The surface this nanobody covers is a short strand and the loops around it, a mix of nonpolar patches and acidic side chains. It belongs to a target identified only as a secreted protein.

Target sequence: MSRTSRALTVTALAACALAGVGAGPAAAADGPLLPHPGPDGLVWVEERTGDGGVASGGAWDGLPTVLTVACEGDGSVRVTMQSQEAEVADFSVDCPAGSTGVGSATMPAGVVRPGSFTIAVDASSESVRWALTVTQPE

Starting nanobody: EVQLVESGGGLVQPGRSLTLSCAASGFTFSLYAMGWYRQAPGKQRELVAAIRRSHTNYADSVKGRFTISRDNAKNSIYLQMNSLRPEDTALYYCARKTIRSGRIDFVWGQGTQVTVSS

Predicted starting complex, target first:
């Protein structure tokens, strides 16, 4: 009944991963590509590969909106965001092989309508890894 | 452990007022958006009002009648409900919204019943 099978899982994964991958690509080994966005956050996608997207709700009226994407894997991603069927962001991020690329779009207050929104990520290949956050800072 | 405890529900006549309270614990209260949701029998749970640091949102059906507020010193939110109608009858829940990877999570209280009837 314990939620603590951690020792078994961690031991197997940690031992193999550290021994085999320590000299591999210089990925962002210190955690996710983007950290949890905190209390101003509306969306956090920690990591996906290739094409993807997210739908979410809860956008507040009267605040700016910041969409941030980080990626790696020797390629690029194109990021689009829609609010109430209107496209409110469309940008690309270069994704280096040995480091993390980061790009963002800041939408002024009034551009992202209250409520739901969607984001699509079109990756240049299935090997591109990406993360995204949406925040509405005050 | 995050906990939300609602109080203040009851049976009232149409046109009267009630104030609901929600006491929160287990997290840094002042940093999070909070809300009141309600669920009538056989219906989906719906937003009534939400509050962030300086922004509020209201369902159209309650605008002008209900007011959400927060007191960060008491780790509490409130819902002042004026001009109550029979259609406001529901179980009212306090909620904290957080995000996780790829989704939104809510922490819910147990709810407090509001019944508006002659």
């Amino acid at each position: 009944m314990s939620r603590t099978s951690r020792a078994l899982t961690v031991t197997a994964l940690a031992a193999c991963a550290l021994a085999g991958v320590g000299a591999g690509p210089a990925a962002a080994a210190d955690g996710p590509l983007l950290p949890h966005p905190g209390p101003d956050g509306l969306v956090w996608v920690e990591e996906r590969t290739g094409d993807g997207g997210v739908a979410s709700g809860g956008a507040w009226d009267g605040l700016p909106t910041v969409l941030t994407v980080a990626c790696e894997g020797d390629g690029s991603v194109r990021v689009t965001m829609q609010s109430q069927e209107a496209e409110v962001a469309d940008f690309s991020v270069d994704c280096p092989a040995g480091s993390t690329g980061v790009g963002s779009a800041t939408m002024p207050a009034g551009v992202v309508r209250p409520g739901s929104f969607t984001i699509a990520v079109d990756a240049s290949s299935e090997s591109v890894r990406w993360a995204l956050t949406v925040t509405q800072p005050e | 452990e995050v906990q939300l405890v609602e109080s203040g529900g009851g049976l009232v006549q149409p046109g009267r007022s009630l104030t609901l309270s929600c006491a929160a614990s287990g997290f840094t209260f002042s940093l999070y958006a909070m809300g009141w949701y309600r669920q009538a029998p056989g219906k989906q749970r719906e937003l009534v009002a939400a509050i962030r640091r300086s922004h509020t949102n209201y369902a159209d059906s309650v605008k002008g009648r209900f007011t959400i507020s927060r007191d960060n010193a008491k780790n509490s939110i409130y819902l002042q409900m004026n001009s109550l109608r029979p259609e406001d009858t529901a179980l009212y829940y306090c909620a904290r919204k957080t995000i996780r990877s790829g989704r939104i999570d809510f922490v819910w209280g147990q709810g407090t019943q509001v019944t508006v009837s002659s």

Numbering runs sequentially along each chain, with no antibody scheme. At the start, the binder's CDR1 loop rests on target P39, CDR2 meets target D40, W60 and E138, and CDR3 follows the target from H36 to E46. Every structure and outcome here is computed, and none is measured. Each candidate makes its swaps on the best design so far, called the reference.

## Candidate 1: L31I+N57Q

Binder L31 in CDR1 rests on target P39, and N57 in CDR2 lies against target W60. After these swaps, the modelled interface is plausibly more stable, and this candidate becomes the reference.

I31 only grazes the proline, while Q57 keeps the tryptophan contact and adds a hydrogen bond to the backbone of target A59. Glutamine's longer reach may help, although neither swap is tried alone.

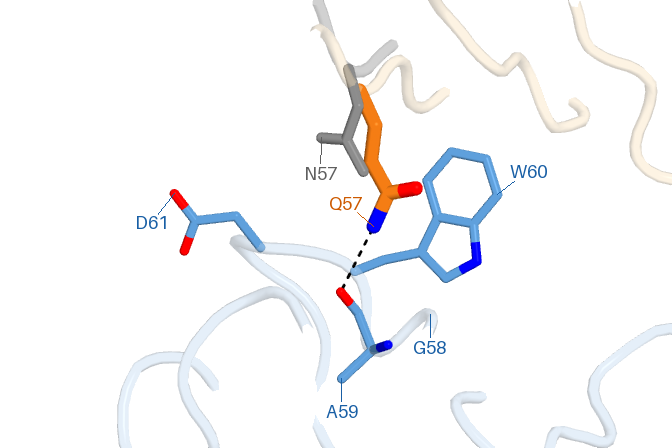
N57Q near target A59 and W60, with the old side chain gray, the new one orange and target residues blue. These views use one predicted model apiece and draw its polar contacts as dashes; the text counts only contacts that most of the models share.

## Candidate 2: R53K+S54D

In CDR2, R53 forms a salt bridge with target D40, and both R53 and S54 hydrogen-bond to target E138. If tested, this pair is expected to come out behind the reference.

K53 still touches the glutamate but loses the salt bridge, and D54 finds no lasting contact. An added negative charge probably sits poorly beside two acidic target residues.

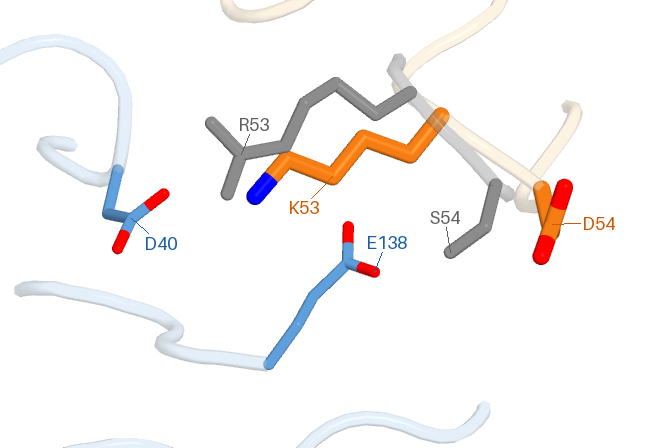
R53K+S54D beside target D40 and E138.

## Candidate 3: Q57F+S101H

Binder Q57 touches target A59 and W60, while S101 in CDR3 hydrogen-bonds to the backbone of target E46. The model says these swaps greatly weaken the interface.

No reliable binding arrangement emerges, so new contacts cannot be read. Rigid rings may fit badly where smaller polar groups reached the target backbone.

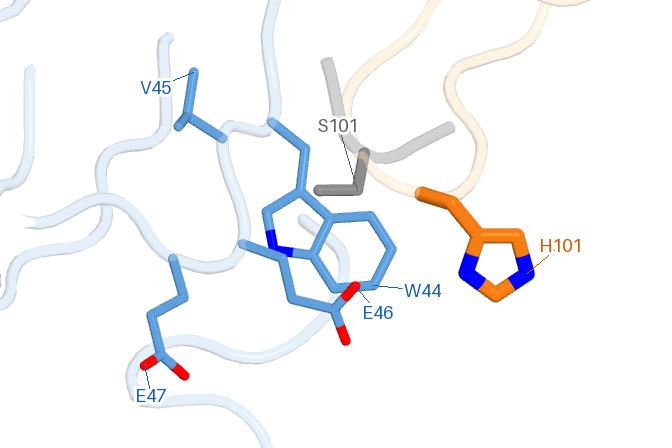
S101H laid onto the reference pose, near target W44 through E47.

## Candidate 4: S101Y+G102W

Binder S101 contacts target E46, and its neighbour G102 pairs backbone to backbone with target W44. The variant's affinity is estimated to be far lower than the reference's.

Both new residues make backbone bonds to target W44, and W102 reaches target V54. Over in CDR2, however, H55 and Q57 lose their hydrogen bonds to target E138 and A59. The bulky rings may shift the whole binder, so added contacts need not mean a better fit.

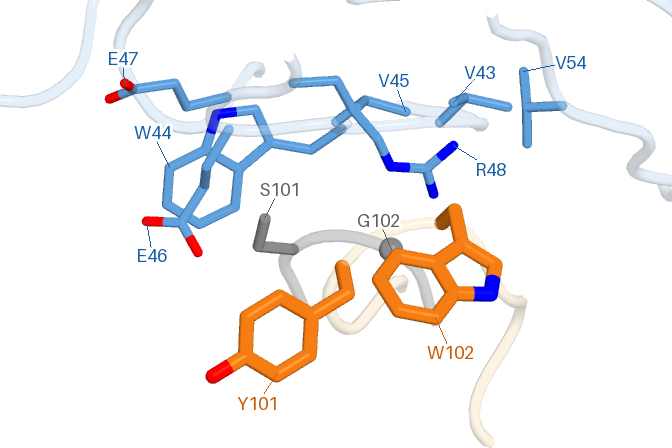
S101Y+G102W with target V43 through R48 and V54.

## Candidate 5: K97D+R100L+G102E

In CDR3, K97 skims target G57 and G58, R100 brushes target W44, and G102 bonds to that tryptophan's backbone. Following these swaps, the nanobody is predicted to bind much less tightly.

Its placement becomes uncertain. Removing two positive charges and adding two negative ones plausibly disfavors an acidic surface, and losing glycine's flexibility could add to the cost.

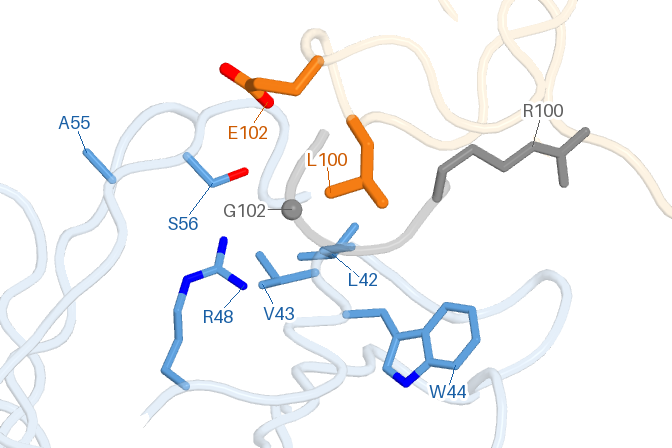
R100L+G102E overlaid on the reference pose, near target L42, W44 and R48.

## Candidate 6: S54K+I99N

Binder S54 hydrogen-bonds to target E138. I99 in CDR3 nestles among target P37, G41, L42, V43 and W44, with its backbone bonded to target H36. This variant is predicted to be a much weaker binder than the reference.

K54 keeps only the backbone bond. N99 contacts just target L42, and binder S101 and G102 lose their bonds to the target backbone. A polar amide probably cannot hold CDR3 against this nonpolar patch.

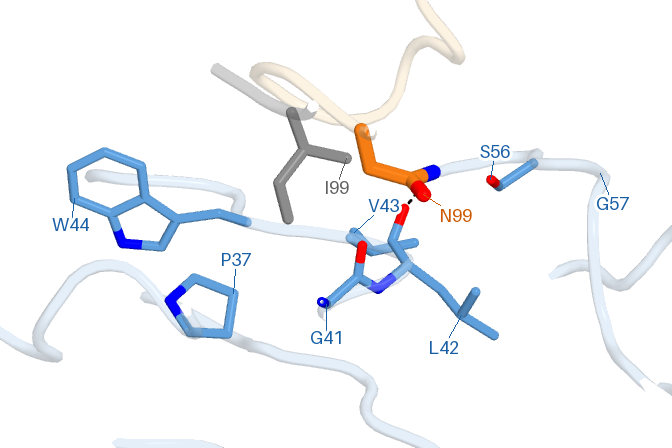
I99N among target P37 and G41 through W44.

## Candidate 7: A50M+R52I+Q57M

All three CDR2 residues lie against target W60. R52 also forms salt bridges with target D40 and E138, and R52 and Q57 bond to the target backbone at Q136 and A59. With these swaps, the modelled interface is plausibly far less stable.

The model cannot place the binder with confidence. Lost charge pairing and crowding around the tryptophan are both reasonable explanations.

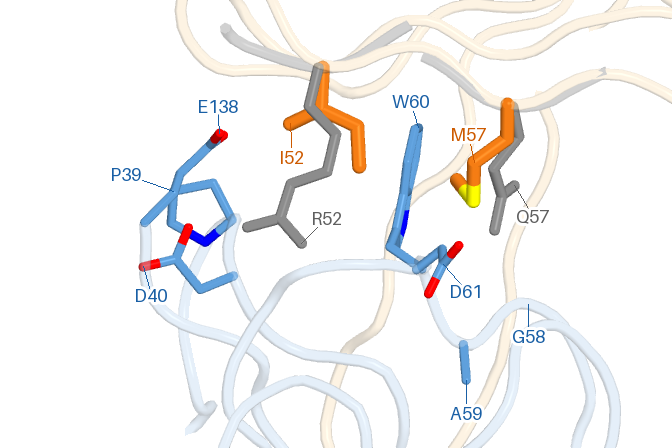
R52I+Q57M laid onto the reference pose, with target D40, A59, W60 and E138.

## Candidate 8: I51R+R53N+S101F

Binder I51 hardly reaches target W60, R53 engages target D40 and E138, and S101 bonds to target E46. In a test, this candidate would be expected to fall far behind the reference.

There is no dependable pose to inspect. Position 51 usually points into a nanobody's core, so arginine might disturb CDR2, while phenylalanine at 101 lacks serine's hydrogen-bonding hydroxyl.

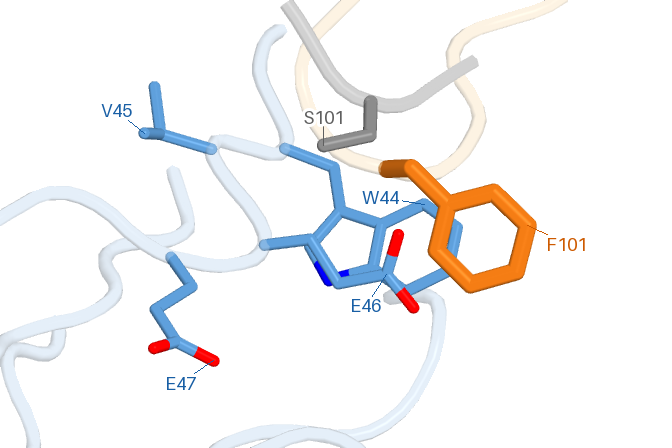
S101F overlaid on the reference pose, beside target W44 through E47.

## Candidate 9: A33V+I99V

A33 in CDR1 only brushes target W60, while I99 covers the target patch at P37 and G41 through W44. The model says this pair strengthens the interface, making it the new reference.

V33 now presses on the tryptophan. V99 gives up the proline but keeps its other contacts, and binder R53 gains a salt bridge with target E138. A little more bulk at 33 and a little less at 99 may improve the fit, but their shares cannot be separated.

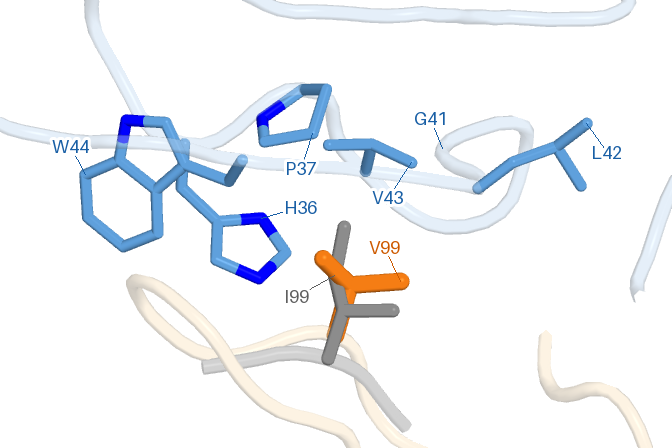
I99V against target H36, P37 and G41 through W44.

## Candidate 10: I31S+Q57E+V99L

Binder I31 grazes target P39, Q57 contacts target A59 and W60, and V99 sits on target G41 through W44. Affinity is estimated to be close to that of the reference, which stays unchanged.

L99 spreads onto target H36 and P37, while S31 remains marginal. E57 loses the bond to target A59, and binder R53 loses its salt bridge with target E138. Gains and losses may roughly cancel.

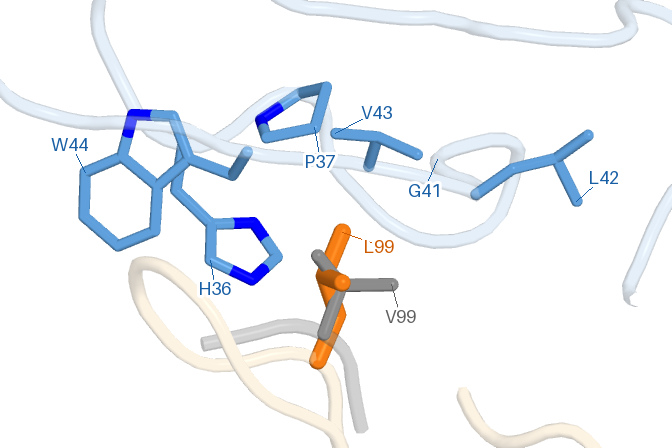
V99L with target H36, P37 and G41 through W44.

## Candidate 11: I31L+V99I

Binder I31 lightly touches target P39, and V99 occupies the nonpolar patch around target L42. With both returned to their starting residues, the nanobody is predicted to bind less tightly.

L31 remains a glancing contact, and I99 gains packing on target H36 and P37 but leaves target W44. These small shifts do not clearly explain the drop.

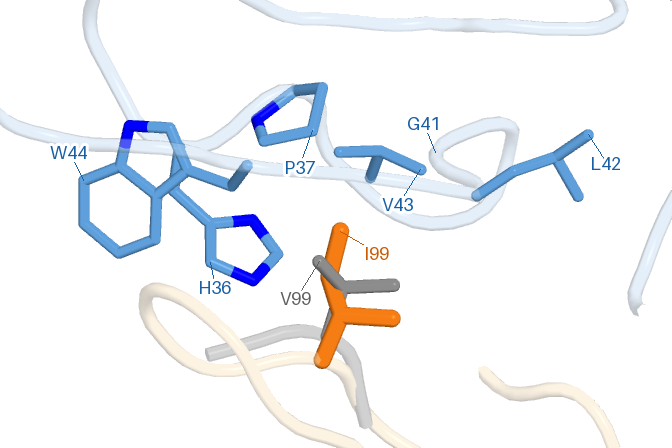
V99I beside target H36, P37 and G41 through W44.

## Candidate 12: T56M+V99N

T56 in CDR2 scarcely meets target W60, whereas V99 lies snugly against target G41 through W44. This variant is modelled as a far weaker binder than the reference.

No trustworthy pose results. Asparagine at 99 is common to this candidate and candidate 6, which suggests the patch disfavors a polar group, though each case includes a second swap.

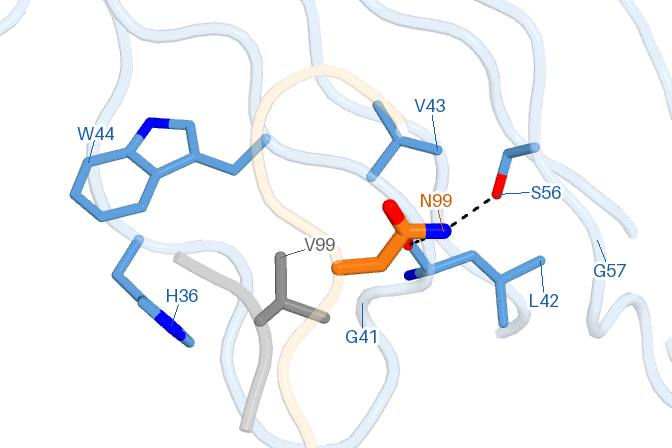
V99N near target H36, G41 through W44, S56 and G57.

## Candidate 13: R52K+S54Y+I104L

Binder R52 pairs with target D40 and E138, S54 hydrogen-bonds to that same glutamate, and I104 in CDR3 skims target L42. The computed interface after these swaps is plausibly more stable, and all three pass into the reference.

K52 keeps the salt bridge to target D40, drops the other and reaches target L63. Y54 lies against target E138, while L104 stays peripheral. Binder R53 loses its salt bridges, but Y32 and V33 gain contacts with target P39 and D40, and H55 adds a backbone bond to target E138. Closer packing may outweigh the lost charge pairs.

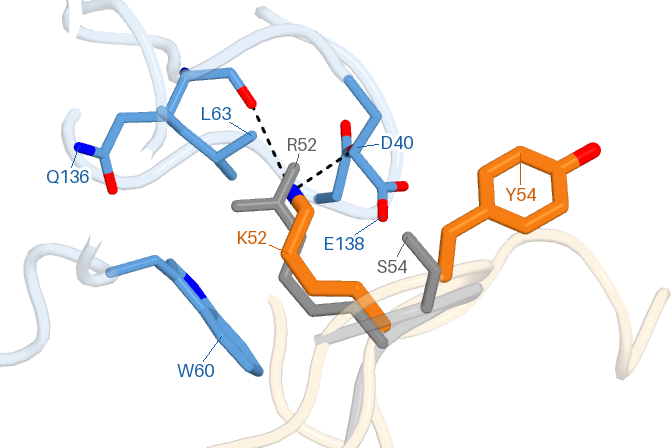
R52K+S54Y with target D40, W60, L63, Q136 and E138.

## Candidate 14: I31L+V99I

In the updated reference, I31 rests on target P39, and V99 reaches target P37 as well as its earlier partners. If tested here, the pair is predicted to trail the reference.

I99 adds packing on target H36, but L31 loosens from target P39, binder Y32 and T98 leave that proline, and V33 leaves target D40. The loss of this cluster probably matters more than the gain.

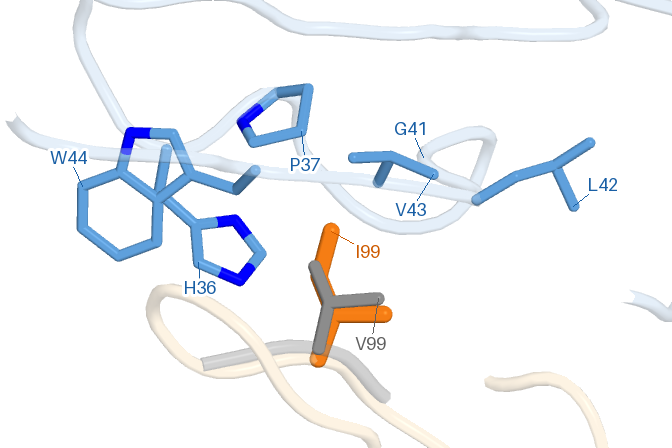
V99I among target H36, P37 and G41 through W44.

## Candidate 15: Y32R+G102A

Y32 in CDR1 leans on target P39, and G102 shares a backbone bond with target W44. Estimated affinity is much lower than the reference's.

A102 preserves that bond, but R32 has no stable partner, and binder V33, T98 and V99 lose contact with target D40, P39 and P37, respectively. Aromatic rings suit proline, so removing the tyrosine may be costly. The added methyl at 102 could also strain CDR3.

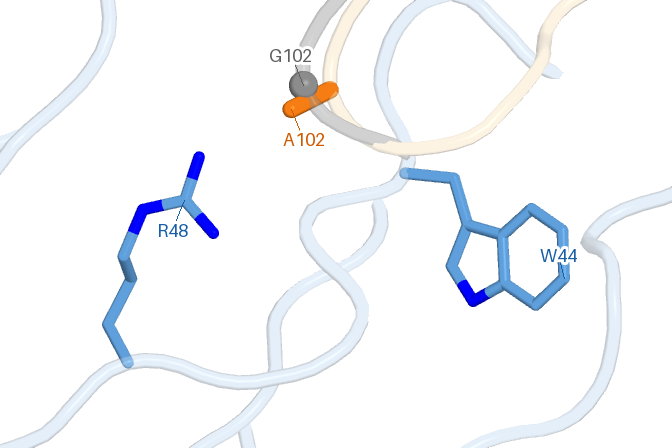
G102A near target W44 and R48.

## Candidate 16: T98S+V99I

In CDR3, T98 touches target P39, and V99 covers the neighbouring nonpolar patch. Following these swaps, binding is expected to be less tight.

S98 merely brushes target H36, I99 packs against it, and binder Y32 and V33 lose target P39 and D40. Threonine's methyl may support that cluster, but candidate 14 shows similar losses with V99I and no swap at 98.

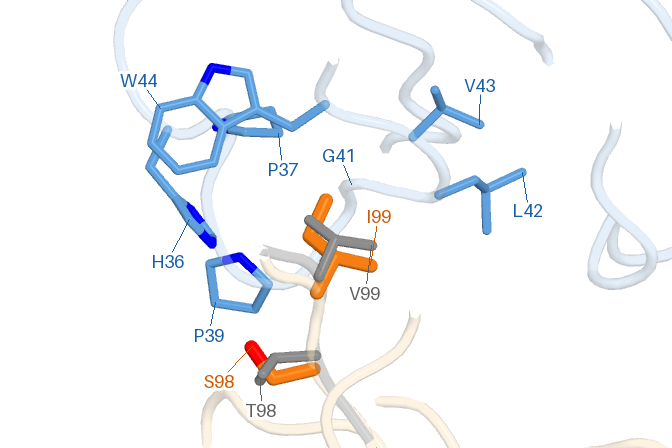
T98S+V99I with target H36, P37, P39 and G41 through W44.

## Candidate 17: V99Y+S101Y

Binder V99 sits on the patch around target L42, and S101 bonds to the backbone of target E46. The variant is predicted to be a much weaker binder than the reference.

The model settles on no clear placement. Two large rings probably cannot fit where CDR3 runs so close to the target.

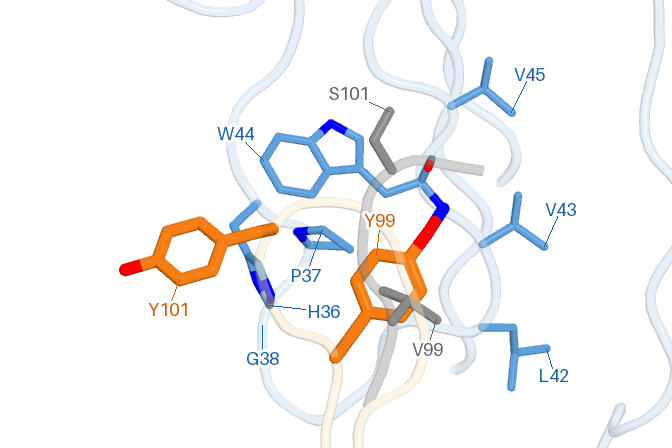
V99Y+S101Y near target H36 through G38 and L42 through V45.

## The resulting design

Candidate 13 is the best overall, with a confidently modelled interface and predicted binding far better than the start. It carries L31I+A33V+R52K+S54Y+N57Q+I99V+I104L.

Final nanobody: EVQLVESGGGLVQPGRSLTLSCAASGFTFSIYVMGWYRQAPGKQRELVAAIKRYHTQYADSVKGRFTISRDNAKNSIYLQMNSLRPEDTALYYCARKTVRSGRLDFVWGQGTQVTVSS

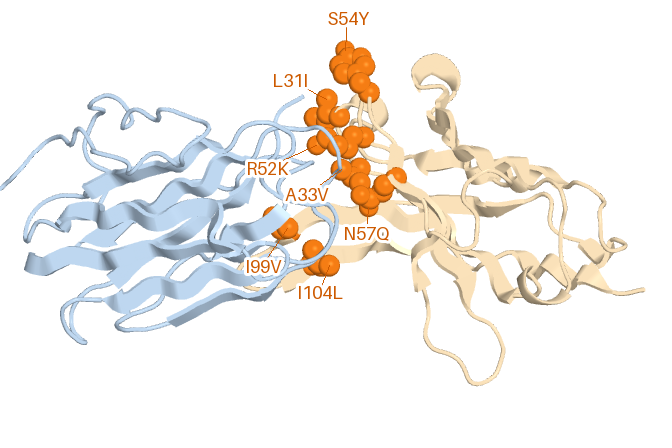
The whole final complex, with the target pale blue, the binder pale orange and side chains that differ from the start as orange spheres.

## What this target wants

Because the swaps come in groups, preferences at single positions are inferences. In CDR3, the predictions favor an aliphatic residue at 99 against target P37 and G41 through W44. Valine appears in the best designs, and leucine is tolerated in one combination. Small S101 and G102 hold the loop against the target backbone.

In CDR2, they favor a positive side chain at 52 facing target D40, while residues 53 to 55, including an uncharged residue such as tyrosine at 54, hydrogen-bond to target E138. Binder V33, A50, K52, H55 and Q57 surround target W60, and binder I31, Y32 and T98 offer nonpolar surfaces to target P39.

The predictions disfavor combinations that put asparagine or tyrosine at 99, a ring at 101 or a larger residue in place of G102. They also argue against an acid at 54, turning CDR3 acidic, removing the charge at 52 and loosening the packing around target P39.